Designing a minibinder for a bacterial malonyl-(acyl-carrier protein) O-methyltransferase

Target sequence: MLTKANAQPGDQILEVGSGTGALFPGFEGRGLRVVGLDYKPERCRYSLPYNSQRTVLCGNAYDIPAADHSFDLSVCHYLLLWLKEPERALAEMARVTKPGRHVIAFAEPDYQSRIDYPEIFQEIGEVQNRSLEFQGVDLSIGRRMGAMFRGLGLRNVNVGLLAGEWKEPSPAVFDAEWDMIAYDLGGLVPVDEILAFKLKARETWLSGRATVFIPTFYAYGMV

Starting binder sequence: MSEKEQHEIARRQLEALVEILREDPDNEEYRFMAKAYLGWLERKGDDTPEALAAMEAAREILAMR

The two are predicted to dock like this:
Amino acid sequence: MLTKANAQPGDQILEVGSGTGALFPGFEGRGLRVVGLDYKPERCRYSLPYNSQRTVLCGNAYDIPAADHSFDLSVCHYLLLWLKEPERALAEMARVTKPGRHVIAFAEPDYQSRIDYPEIFQEIGEVQNRSLEFQGVDLSIGRRMGAMFRGLGLRNVNVGLLAGEWKEPSPAVFDAEWDMIAYDLGGLVPVDEILAFKLKARETWLSGRATVFIPTFYAYGMV
Amino acid sequence: MSEKEQHEIARRQLEALVEILREDPDNEEYRFMAKAYLGWLERKGDDTPEALAAMEAAREILAMR
Repeated sequence: MLTKANAQPGDQILEVGSGTGALFPGFEGRGLRVVGLDYKPERCRYSLPYNSQRTVLCGNAYDIPAADHSFDLSVCHYLLLWLKEPERALAEMARVTKPGRHVIAFAEPDYQSRIDYPEIFQEIGEVQNRSLEFQGVDLSIGRRMGAMFRGLGLRNVNVGLLAGEWKEPSPAVFDAEWDMIAYDLGGLVPVDEILAFKLKARETWLSGRATVFIPTFYAYGMV
Repeated sequence: MSEKEQHEIARRQLEALVEILREDPDNEEYRFMAKAYLGWLERKGDDTPEALAAMEAAREILAMR
């Protein structure tokens, strides 16, 4: 996507909802100058020491603390699903991006269209979806990406799916994936039930008999 | 985060950046951040004495190279 957006060394990129800055090394490895956006004042006050060359603006995605056309690119990933007004955040990303340059959403999931197999994963997926919805997640945000980008007047809009493959099962991969699922379940499901789910799911997953897929969309459009 | 809190954070961040830039005036990343907060405060029209002072200090340091 960065190549399709014609990203060049020295370009100024904004990552909205940068969190821990997990994507920063990849951007910096391409020669991009990265600025994050974080809305939690306490985190902004205590900038990560290892990120001395990384900058984080403190502000709201609905009112980004920057002038119009300040950035060469604005990006987000796993952000829009959490927002009450995702179009408003995208409009702000477009506002701060230079004309002729791109807004990019790298990965926004569509939990409503998930494929879960066999039945234990279907059960877990149904509970995960309910918990996420209770927390305010838009379970269908991924399918709306094209409409949102075009509705803002962005040009040359492209939408696609992130592809992958199911590799040989490993305990380390399962445990990492499970930690994310368990976090989502924690809003609705008691810890002992989460553990029971884990034990049943782990056996099936490690035997190679599980297929779990959450369609995850990307989109980019020109300001 | 409330609008009042956003204004206060932007002002405090700008004040801190100006202090850093007095010691390190050629830091392009901090200069960029200062420009961002300054532009935002100007756009919002914050006219509190504290914000006006922070914006003026930022304009002065950003005009110096």

All structures and binding outcomes described here are computational predictions, not measurements.

1. Is binding to the target preserved, improved, or reduced following M33L, A36L and M64Q in the starting binder?

Prediction: Improved. On binder helix 2, L33 keeps methionine's contacts with the target's T55 and L57 and adds V56. L36 reaches target F71 as well as L57 and A66, which alanine already touched. Binder loop position 64 has no lasting contact either way. The leucines probably fill this largely nonpolar patch better, although no single change can be credited. This candidate becomes the parent, the design on which further changes are made.

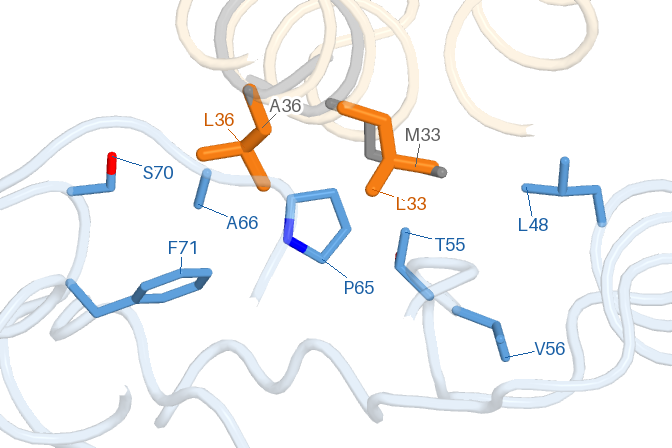
A36L and M33L near target T55, V56, A66 and F71, with old side chains in gray, new ones in orange and target residues in blue. Dashes in these pictures mark polar contacts in a single prediction; some don't hold up in repeat predictions, and the text doesn't count them.

2. Could F32W boost the binder's affinity for the target?

Prediction: No, it likely reduces binding. On helix 2, tryptophan retains phenylalanine's packing against target Q12, V35 and F71 and extends to R33 and V34. Binder Q6 and Q13 also gain contacts. These additions do not explain the decline, but the larger ring may fit the site awkwardly. The parent keeps F32.

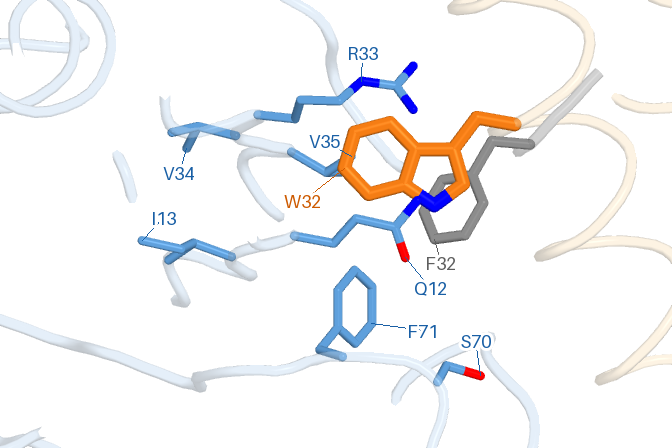
F32W beside target Q12, R33, V34, V35 and F71.

3. Compare the M1V, L33Y, R43D candidate with the parent: which binds more tightly?

Prediction: The parent, by a wide margin. The candidate has no reliable modelled placement, so its contacts are unknown. In the parent, M1 rests on target Y39, L33 lies against target T55, V56 and L57, and R43, on helix 2, forms a salt bridge with target D68. Aspartate might repel D68, and tyrosine might crowd the site at 33, but these effects cannot be separated. None of the changes is kept.

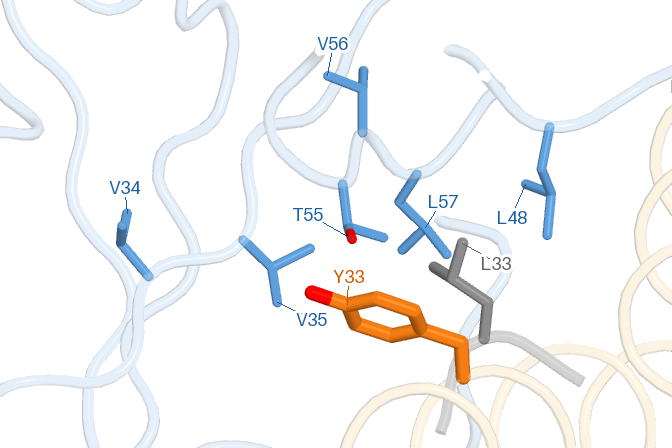
L33Y with target T55, V56 and L57.

4. Suppose the binder receives M1E, Y30F and L33F. What happens to binding?

Prediction: Binding decreases sharply. Glutamate at the binder's N-terminus gives up the packing on target Y39, and F30, on helix 2, loses tyrosine's faint contact with target P49. F33 adds target V35 to leucine's partners, while binder F32 loses V35 and binder E29 loses a salt bridge to target R33. A ring at 33 may displace its neighbors, though the other changes could also contribute. The parent stays.

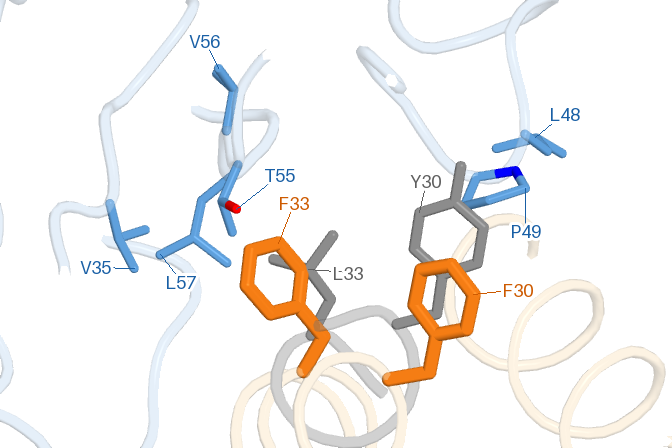
L33F and Y30F near target V35, P49, T55, V56 and L57.

5. Does W40Y preserve, improve, or reduce binding?

Prediction: It improves binding. On helix 2, tyrosine hydrogen-bonds to target D63 and packs against D63, P65 and A66, as tryptophan did, and also reaches I64. On helix 1, binder Q6 gains hydrogen bonds to the backbone of target N60 and D63, and binder I9 meets target R45. The binder's E29 loses its salt bridge to target R33. The smaller ring, still able to donate a hydrogen bond, may let both helices settle more snugly. This is the new parent.

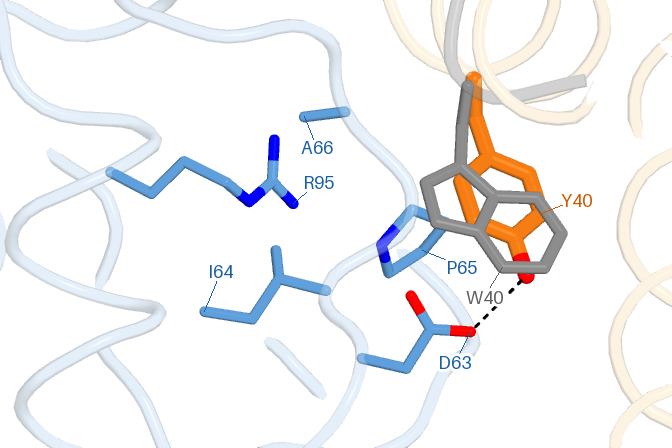
W40Y against target D63, I64, P65 and A66.

6. Could Y30E, L36R and R43Q together strengthen binding?

Prediction: No, they likely weaken it greatly. The model cannot place this candidate with confidence. In the parent, Y30 touches target P49, L36 sits among target L57, A66 and F71, and R43 pairs with target D68. Putting a charge into the nonpolar site at 36 is plausibly costly, as is removing the salt bridge, but neither is isolated here. All three changes are dropped.

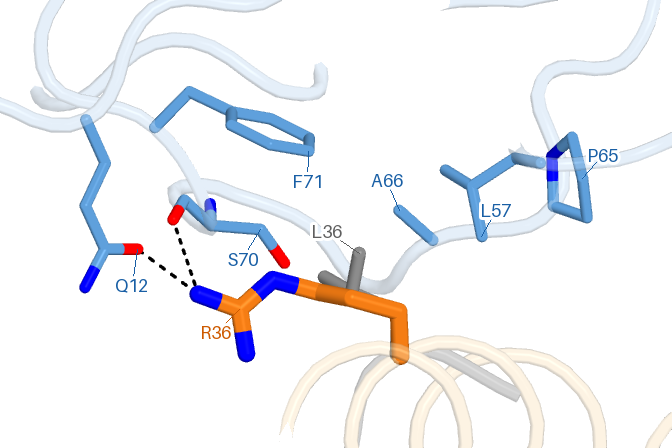
L36R among target L57, P65, A66 and F71.

7. Which binds the target more tightly, the parent or a candidate with I20A, Y30F and D46A?

Prediction: Neither; they look equivalent. On helix 1, I20 only grazes target P49, and alanine grazes L48 instead. F30 packs on target P49 as tyrosine did, suggesting that the hydroxyl is dispensable. Binder loop position 46 stays clear of the target, while binder I9 loses contact with target R45. The parent is retained.

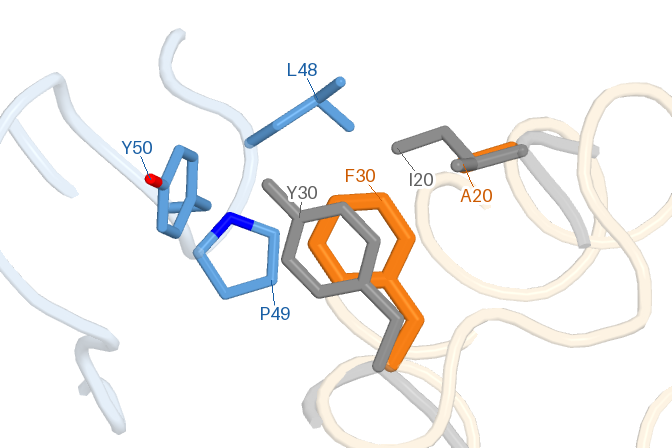
Y30F and I20A beside target L48, P49 and Y50.

8. What happens to binding if E29I is introduced?

Prediction: Binding decreases. On helix 2, isoleucine packs against target T55, which glutamate only brushed, and binder Q6 gains a hydrogen bond to target N60. However, binder L33 loses contact with target L57. The branched side chain may gain its peripheral contact at the expense of more valuable central packing. E29 remains.

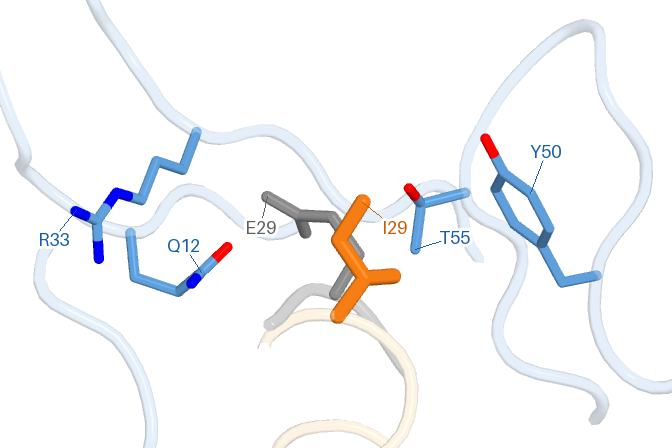
E29I near target Q12, R33, Y50 and T55.

9. Following N27H, is binding preserved, improved, or reduced?

Prediction: Preserved. Neither asparagine nor histidine at this binder loop position has a persistent contact with the target, which probably explains the tolerance. Binder I20 gains packing on target P49, without evident benefit. The change is not carried forward.

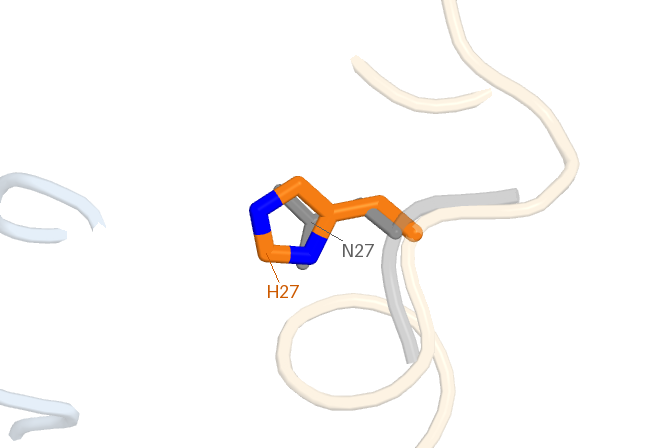
N27H, with no target residue close enough to be drawn.

10. Could F32L raise affinity for the target?

Prediction: Yes, it likely boosts binding. Leucine keeps only target V35, giving up phenylalanine's contacts with Q12 and F71. On helix 1, binder Q13 and I20 gain packing on target P49, and Q13 hydrogen-bonds to the backbone of target Y50, while binder Q6 loses its bond to the target's N60 backbone. Together with F32W, this suggests that less bulk at 32 lets the rest of the binder seat better. This candidate becomes the parent.

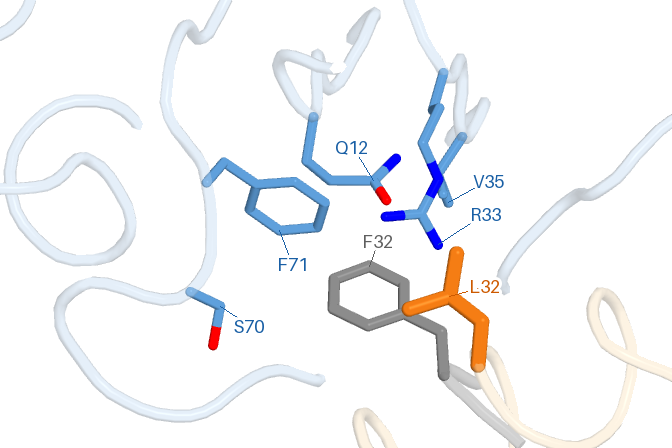
F32L near target Q12, V35 and F71.

11. Compare the Q6M, Q13S, L41F candidate with the parent: which is the tighter binder?

Prediction: The parent, by far. On helix 1, Q13 hydrogen-bonds to the backbone of target C44, S47 and Y50 and packs on P49 and Y50, whereas serine makes only glancing contacts. M6 packs on target G59, where glutamine skimmed N60 and D63. Position 41, on helix 2, stays off the target. Binder E5 also loses its salt bridge to target R45, and binder A16 loses target L48. Serine is probably too short to replace glutamine's bonds, though it is not tested alone. The changes are discarded.

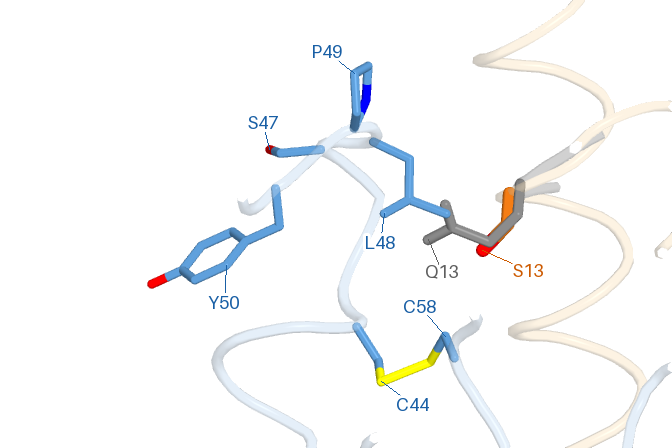
Q13S beside target C44, S47, L48, P49 and Y50.

12. Suppose L32I, Y40K and R43Q are introduced. How does binding respond?

Prediction: Binding falls steeply. No dependable model of the complex emerges. In the parent, L32 touches target V35, Y40 covers target D63 through A66, and R43 pairs with target D68. Lysine might pair with D63 but lacks a flat ring for packing, and glutamine cannot form a salt bridge. The share of each change is unknown, and the parent stands.

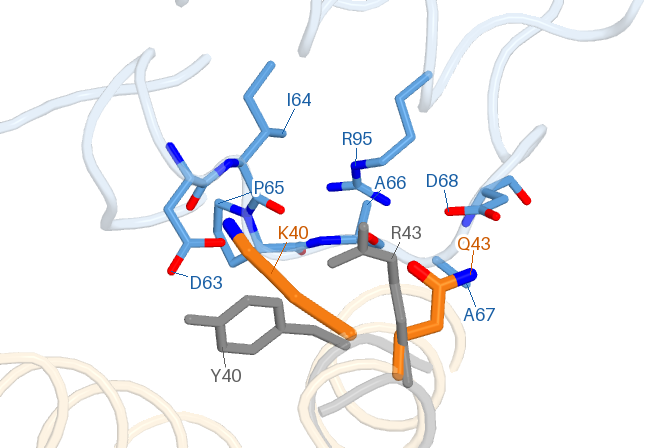
Y40K and R43Q, superimposed on the parent's pose, near target D63, P65, A66, D68 and R95.

13. Is binding preserved, improved, or reduced by E5S?

Prediction: Reduced. On helix 1, E5 forms a salt bridge with target R45, while the short, neutral serine finds no steady partner. Binder Q13 gains target C58 but loses its packing on P49 and its bond to the Y50 backbone. The charge pair may therefore help hold helix 1 in position. E5 is kept.

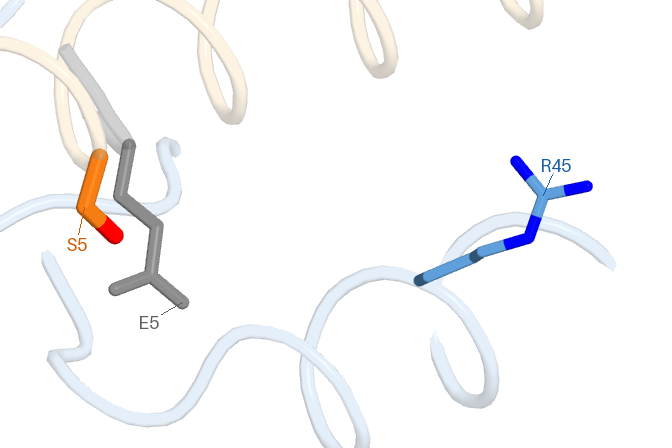
E5S next to target R45.

14. Could R43W make the binder hold the target more tightly?

Prediction: No, it likely reduces binding severely. Arginine lies close to the like charge of target R95 but forms a salt bridge with target D68. Tryptophan packs on A67, D68 and R95 and hydrogen-bonds to D68, while binder Q13 again trades its P49 packing and Y50 bond for contact with C58. The added packing apparently cannot make up for the lost charge pair and the shift at Q13. The parent is unchanged.

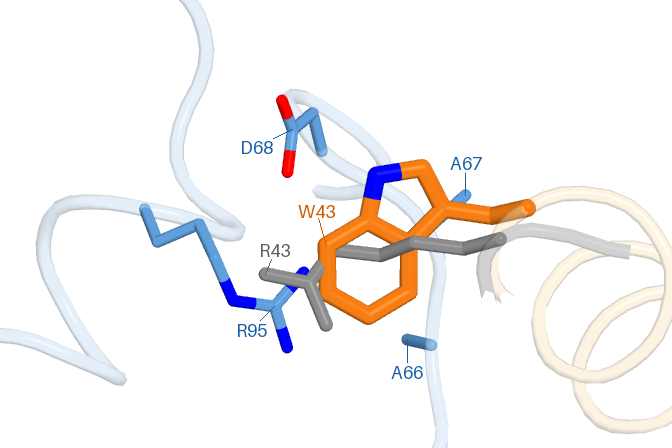
R43W beside target A67, D68 and R95.

15. Which binds more tightly, the R43N candidate or the parent?

Prediction: The parent does. Short, neutral asparagine hardly reaches target D68 or R95. Both single replacements of binder R43 remove the salt bridge, suggesting that it outweighs any repulsion from R95. Tryptophan's larger penalty may come from its bulk. R43 stays.

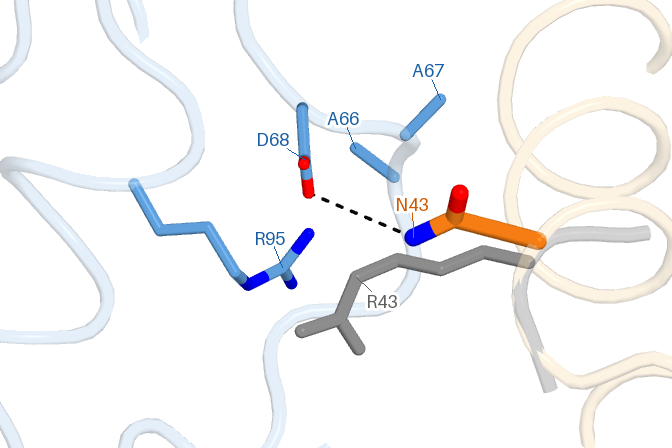
R43N near target D68 and R95.

The best design overall is candidate 10, which carries F32L, M33L, A36L, W40Y and M64Q and is predicted to bind far better than the starting binder, with a confidently modelled interface.

Final binder sequence: MSEKEQHEIARRQLEALVEILREDPDNEEYRLLAKLYLGYLERKGDDTPEALAAMEAAREILAQR

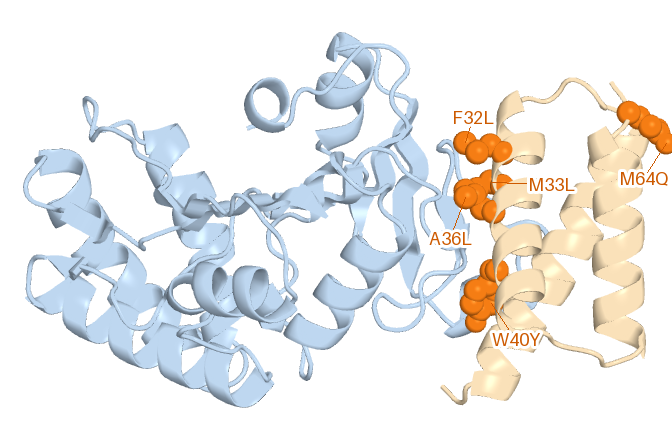
The final complex, with the target in pale blue, the binder in pale orange and side chains that differ from the start as orange spheres.

The predictions favor medium-sized nonpolar side chains on binder helix 2, with leucines at 32, 33 and 36 covering target V35, T55, L57 and F71. They prefer tyrosine at binder position 40, for packing and a hydrogen bond to target D63, and a long, positive side chain at 43 for target D68. Binder Y37, against target L57, C58 and P65, and binder K44, paired with target D63, also contribute contacts but are never varied. On helix 1, the models favor an acidic residue at 5 facing target R45 and, less certainly, glutamine at 13 to bond with the backbone of target C44, S47 and Y50. Binder positions 20, 27, 30 and 46 appear to tolerate modest changes.

The predictions argue against large rings at binder position 32, isoleucine at 29, and removing the charge at 5 or 43. Rings at 33 and positive charges at 36 or 40 also look unfavorable, though they appear only alongside other changes. Extra contacts at one position do not ensure better predicted binding, and what seems to count is how well both helices fit together against the target.